# Nanobody design against a Hoeflea Hpt domain

The target is an Hpt domain-containing protein from Hoeflea.

Target sequence: MASQPKSVDKLDQLPDEAQNRIAQLRLLFVARCKENLIQIRQVLDDRAAANGPMTQDPSLIKLAHSLAGASAIFGYKDLGRTAFKLESTLREVNYPEADFTQAVEDLIEQLTALD

Starting nanobody, numbered sequentially along the chain: EVQLQASGGGLVQAGGSLRLSCAASGRTPLISVVAWFRQAPGKEREFVTAIGLNSGKTSYTDSVKGRFTISRDNAKNTVYLEMNSLKPEDTAVYYCATKRVGSSGRVSDPLGYDYWGQGTQVTVSS

Predicted starting complex, target first:
Amino acid sequence: MASQPKSVDKLDQLPDEAQNRIAQLRLLFVARCKENLIQIRQVLDDRAAANGPMTQDPSLIKLAHSLAGASAIFGYKDLGRTAFKLESTLREVNYPEADFTQAVEDLIEQLTALD
Amino acid sequence: EVQLQASGGGLVQAGGSLRLSCAASGRTPLISVVAWFRQAPGKEREFVTAIGLNSGKTSYTDSVKGRFTISRDNAKNTVYLEMNSLKPEDTAVYYCATKRVGSSGRVSDPLGYDYWGQGTQVTVSS
Repeated sequence: MASQPKSVDKLDQLPDEAQNRIAQLRLLFVARCKENLIQIRQVLDDRAAANGPMTQDPSLIKLAHSLAGASAIFGYKDLGRTAFKLESTLREVNYPEADFTQAVEDLIEQLTALD
Repeated sequence: EVQLQASGGGLVQAGGSLRLSCAASGRTPLISVVAWFRQAPGKEREFVTAIGLNSGKTSYTDSVKGRFTISRDNAKNTVYLEMNSLKPEDTAVYYCATKRVGSSGRVSDPLGYDYWGQGTQVTVSS
């Protein structure tokens, strides 16, 4: 497992209805992450075929930013940190290709393993 | 980390058809584009066609448009090249290749590909 929730230590102190609603929201978050993975892979296909400017970077920045924010809300700290690293790398002037490659591969692996 | 296995080559009469397969194994979630290249004796390796594994977008060199079709079966981690209306000038060793998800560059440039399969011989007789 590349990522697991770690931040809702007091969930079992809530009423059953609230616990059930939080569990539902977590499942929706995971489903959205899987949709984001599909989108990221499609953008990366376009990037891998591109000749010239990195016109796909704004799309990747938006996806990574949204993912980092949502991961933090649901306590997926490793996933959030990885998404933030990708966003931060893409915002650097003349970022190293090796840093980008490592960050995007780490993110894909964590999203693929997400349960 | 990614291994590619190309197969399906053979001898065929001009006007005939063949289907090549490129099966991927290993860390397949981390590859993006699969391409076919070919190399005839005494010639440079040249781009034939490519497909984005996640987008489904295809590109073809001009000499094969309308005759060759690239497709994918992601459940099997396999890319196919259907070759129809084959000509003697299609005779070559065909190679499949793929790129890491972080790669960029021209799809037709063989130097941009990280993993290569072994070749499969296609021979088209007159």

None of these binders has been made or tested, and all structures and binding effects are computed predictions.

## CDR3 and CDR1 contacts

The first candidate carries Gly102→Tyr in CDR3 and is expected to be a much weaker binder than the starting nanobody. The glycine's backbone hydrogen-bonds to target Arg47. Tyrosine instead lies against target Phe100, Thr101 and Glu105 and hydrogen-bonds to that glutamate, which loses its salt bridge with binder Arg100. The ring probably forces the loop to rearrange, at a cost its new contacts cannot repay. The starting design remains the parent sequence.

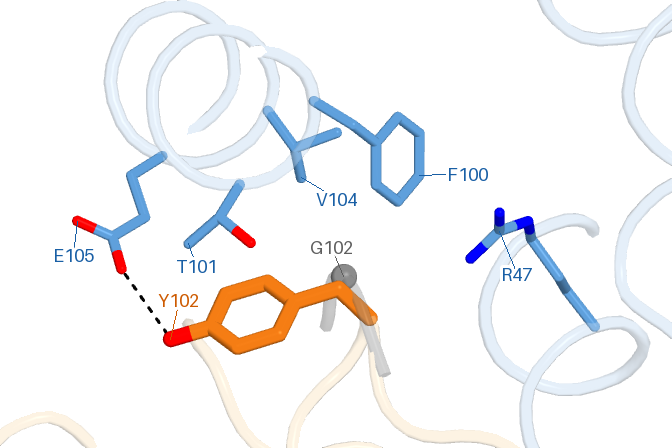
Gly102→Tyr near target Arg47, Phe100, Thr101 and Glu105, with the old side chain gray, the new one orange and target residues blue. Each close-up shows one of several predicted models, with close polar atoms joined by dashes; the description keeps to bonds found in a majority of the models.

With Pro29→Asn in CDR1, the candidate is expected to be a stronger binder. Proline only grazes target Arg41 and Ile108, whereas asparagine makes a backbone hydrogen bond to Arg41. Removing the proline ring frees the backbone, which may let it settle against the helix. In CDR3, Ser104 gains contact with target Arg47 while Val101 leaves target Leu44. Asn29 joins the parent sequence.

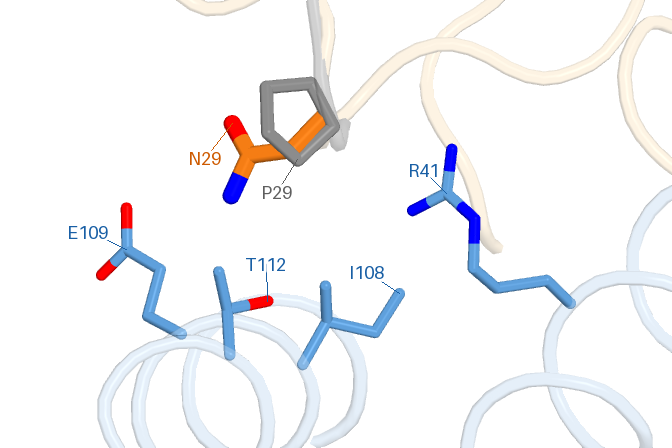
Pro29→Asn with target Arg41, Ile108, Glu109 and Thr112.

Ser104→Arg in CDR3 is expected to give a stronger binder, and it is carried forward. Both side chains rest against target Arg47 and Met54, but arginine also reaches the backbone of target Gly52 and Pro53. Its guanidinium group is a good hydrogen-bond donor for exposed loop carbonyls. These bonds apparently outweigh both the nearby positive charge of Arg47 and some packing lost by binder Leu30 and Val33.

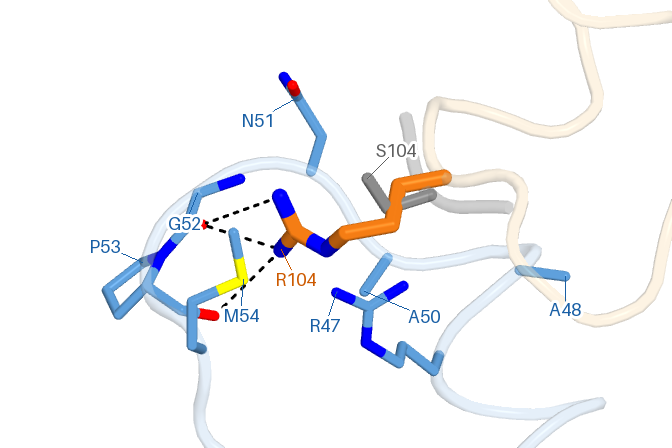
Ser104→Arg beside target Arg47 and the loop from Ala50 to Met54.

## Around target Asp45

Leu53→Val in CDR2 is expected to leave binding about the same. Either residue hydrogen-bonds to target Asp45 through its backbone, so shortening the side chain plausibly matters little. Binder Ser32 trades its packing against Asp45 for hydrogen bonds to that residue and the target's Leu44 backbone, with no net benefit. The parent sequence keeps leucine.

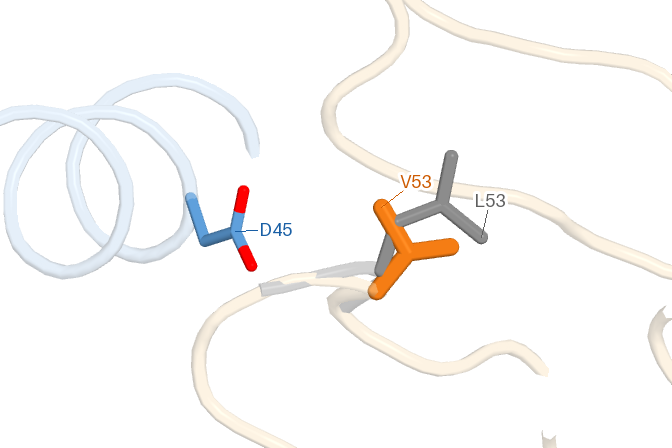
Leu53→Val beside target Asp45.

Two positions along, Ser55→Tyr is expected to make a much weaker binder and is discarded. Serine sits against target Asp45 and hydrogen-bonds to it through both backbone and hydroxyl. Tyrosine retains the backbone bond, but its ring lies against target Gln42, and binder Ser32 also loses its packing on Asp45. Although both residues have a hydroxyl, tyrosine probably carries it too far out to serve this carboxylate.

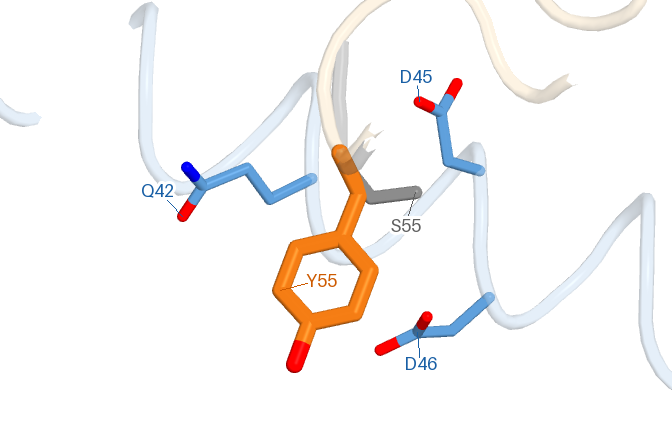
Ser55→Tyr with target Gln42, Asp45 and Asp46.

A much weaker binder is also expected from Ser32→Gln in CDR1. Serine fits against target Asp45, while glutamine only skims Leu44, Asp45 and Ala48 on that helix. The binder also loses the hydrogen bonds from Leu53 to Asp45 and from Lys99 to the Ala48 backbone. Losses in both of the other CDRs suggest that the longer side chain props the surfaces apart. Ser32 stays.

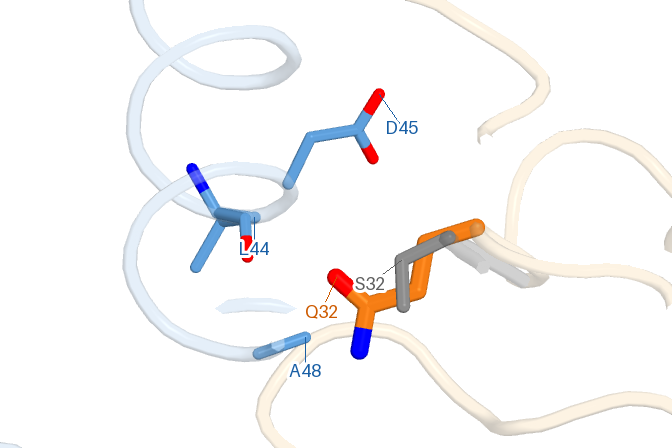
Ser32→Gln facing target Leu44, Asp45 and Ala48.

## The middle of CDR3 and position 29 of CDR1

The Ser103→Glu candidate is expected to be a weaker binder, so the parent sequence is unchanged. Serine lies lightly against target Arg47 and Ala48. Glutamate adds only a glancing contact with target Thr101 and forms no salt bridge with Arg47, while binder Lys99 stops packing against Ala48. A larger side chain with no partner may simply disturb the loop.

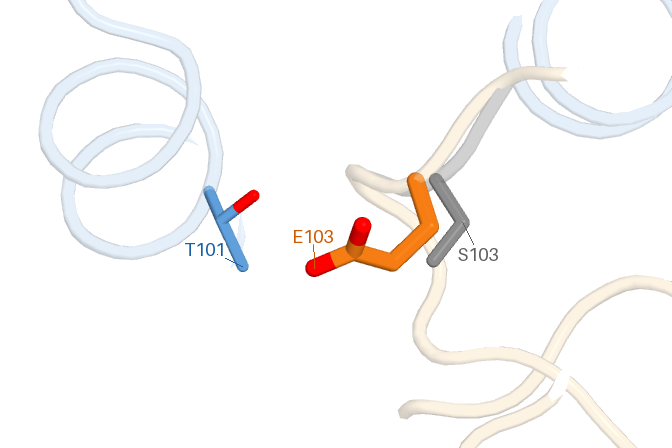
Ser103→Glu near target Thr101.

Val107→Trp is expected to produce a much weaker binder and is dropped. Both residues contact target Ala49, so the large indole gains no new partner. Elsewhere some hydrophobic packing appears, but binder Ser32 loses contact with target Asp45, and a hydrogen bond between binder Asn29 and target Glu109 disappears. The extra bulk may shift how the whole nanobody sits.

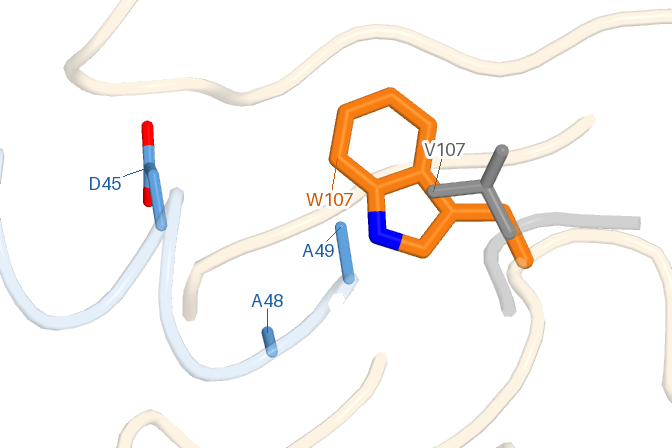
Val107→Trp with target Asp45, Ala48 and Ala49.

Back at position 103, Ser103→Tyr is expected to be a much weaker binder than the parent sequence. The ring gives up serine's light contact with target Arg47 and merely brushes Ala48, Glu97 and Thr101. These contacts do little to explain so large an effect. Together with the glutamate result, it suggests that the loop needs a small residue here, and serine is retained.

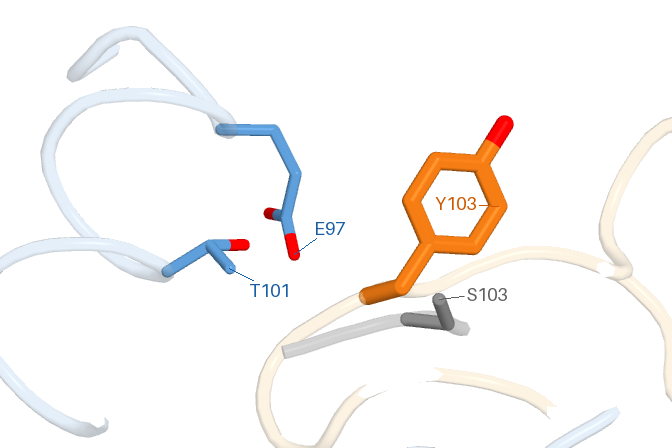
Ser103→Tyr near target Glu97 and Thr101.

For Asn29→Gln in CDR1, an equally strong binder is expected, or nearly so. Glutamine preserves the backbone hydrogen bond to target Arg41 and exchanges asparagine's bond to target Glu109 for packing against Ile108. Both amides make the backbone bond that proline did not, which points to it as the useful feature. The parent sequence keeps Asn29.

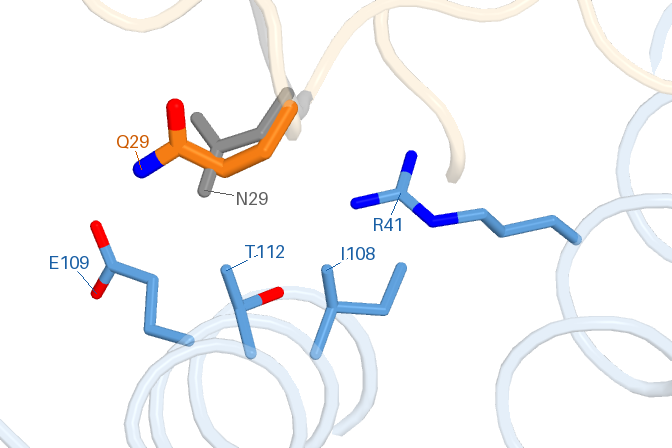
Asn29→Gln among target Arg41, Ile108, Glu109 and Thr112.

Gly105→Tyr in CDR3 is expected to yield a much weaker binder and is not kept. Glycine forms backbone-to-backbone hydrogen bonds with target Ala48 and Ala50, where the helix gives way to a loop. Tyrosine loses them and makes only slight contact with Ala48, while binder Asn29, Ser32 and Asn54 also lose contacts. Such close pairing of backbones probably leaves no room for a side chain.

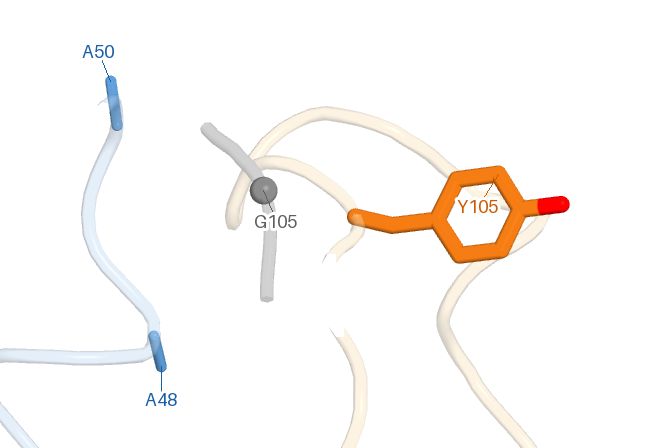
Gly105→Tyr next to target Ala48 and Ala50.

With Arg104→Phe, a weaker binder is expected. The change removes the like-charge pairing with target Arg47, but also the packing against Arg47 and Met54 and the hydrogen bonds to the target's Gly52 and Pro53. Phenylalanine moves over to target Tyr95 and Glu97, and binder Lys99 lets go of target Ala48. Its ring cannot donate hydrogen bonds, which supports the idea that arginine's value lies in bonding to the target loop. Arg104 remains.

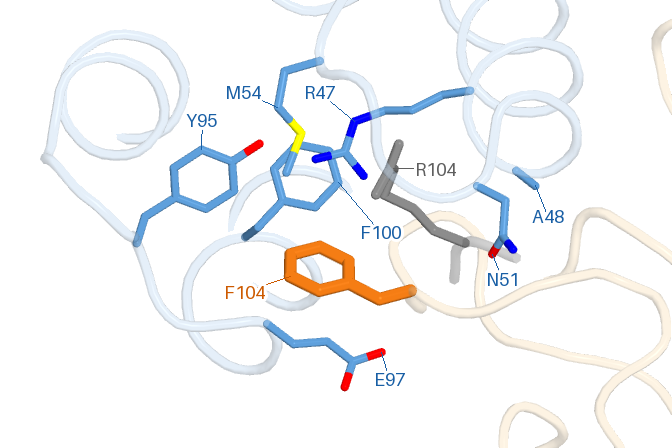
Arg104→Phe with target Arg47, Met54, Tyr95 and Glu97.

Gly105→Asn is expected to be a much weaker binder as well. Although smaller than tyrosine and polar, asparagine also forfeits the backbone bonds to target Ala48 and Ala50, and neighboring Arg104 loses its bond to target Gly52. Two very different side chains thus have the same effect, suggesting that the position depends on glycine's small size or backbone freedom. Glycine stays in the parent sequence.

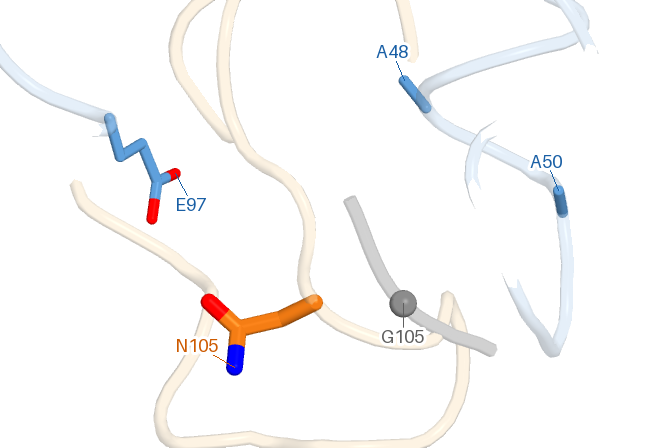
Gly105→Asn with target Ala48, Ala50 and Glu97.

## CDR2 and the base of CDR3

Changing the binder's own position 52, Gly52→Glu, is expected to give a much weaker binder. The glycine lies at the edge of contact with target Asp45. The glutamate candidate has no reliably modelled binding arrangement, so its contacts cannot be compared. Crowding and repulsion between carboxylates are plausible causes but remain guesses. The change is set aside.

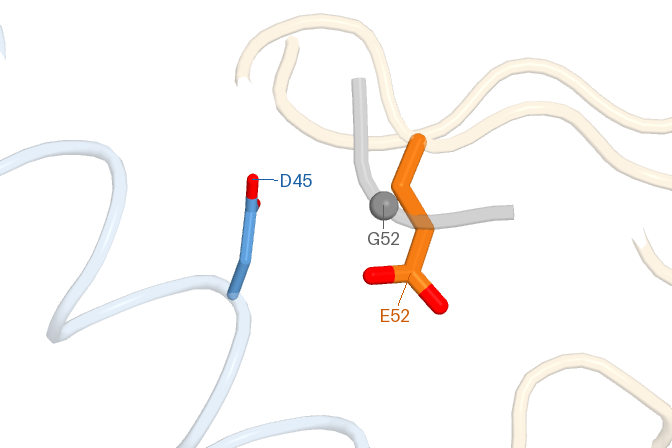
Binder Gly52→Glu near target Asp45.

Arg100→His in CDR3 is expected to make a stronger binder and enters the parent sequence. Arginine forms a salt bridge with target Glu105, whereas histidine hydrogen-bonds to this glutamate and packs against it. Binder Val101 regains contact with target Leu44, although Gly102 loses its backbone bond to target Arg47. The compact ring may fit the helix better than a long, flexible arginine, and an exposed salt bridge often contributes little because water competes for both charges.

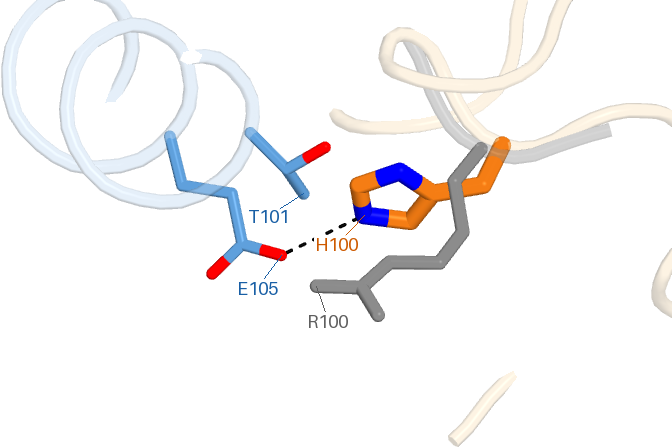
Arg100→His beside target Thr101 and Glu105.

Next door, Lys99→Leu is expected to be a weaker binder, and lysine is retained. Both side chains pack against target Ala48, but only lysine has an amino group to hydrogen-bond to its backbone. Binder Val101 also loses target Leu44, and Arg104 loses its bond to target Pro53. New hydrogen bonds from binder Ser32 to target Asp45 do not compensate, so lysine probably helps hold CDR3 in place.

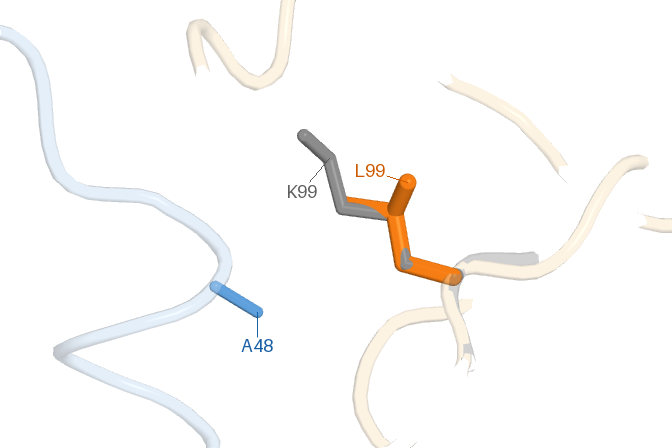
Lys99→Leu against target Ala48.

## What the target wants from a binder

The best design carries Pro29→Asn/Arg100→His/Ser104→Arg. It is expected to be a much stronger binder than the starting nanobody, and its interface is modelled with confidence.

Final sequence: EVQLQASGGGLVQAGGSLRLSCAASGRTNLISVVAWFRQAPGKEREFVTAIGLNSGKTSYTDSVKGRFTISRDNAKNTVYLEMNSLKPEDTAVYYCATKHVGSRGRVSDPLGYDYWGQGTQVTVSS

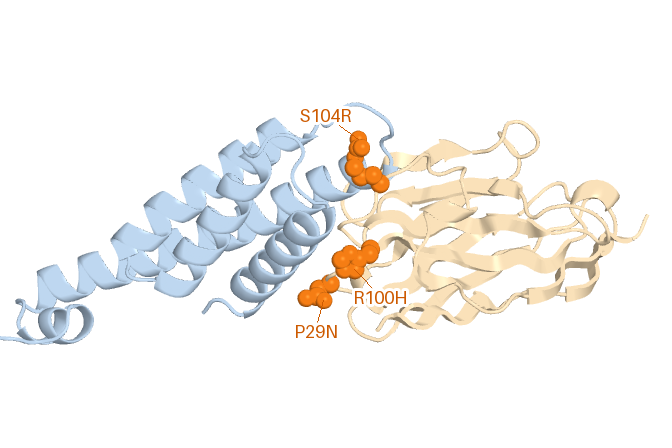
The whole final complex, with the target pale blue, the binder pale orange and the side chains that differ from the start as orange spheres.

Around target Asp45, the predictions favor small residues and close hydrogen bonding. Binder Ser32, Asn54 and Ser55 gather on this aspartate, and position 53 contributes its backbone as either leucine or valine. Nearby, binder Lys57 pairs with target Asp46.

From target Ala48 to Pro53, they favor partners for the exposed backbone: lysine at binder position 99, arginine at 104 and glycine at 105. Along the target's Glu105–Glu109 helix, they favor histidine over arginine at binder position 100. Binder Leu30 and Val101 cover target Ile108, and Arg27 pairs with Glu109, though these positions were not varied. At binder position 29, asparagine or glutamine allows a backbone bond to target Arg41.

The predictions disfavor replacing the binder's Gly52, Gly102 or Gly105, enlarging Ser32, Ser55, Ser103 or Val107, and putting hydrophobic residues in place of Lys99 or Arg104. Every tyrosine, tryptophan or phenylalanine introduced is expected to weaken binding. On this surface, the modelled gains come from polar residues that add a hydrogen bond or a closer fit without crowding their neighbors.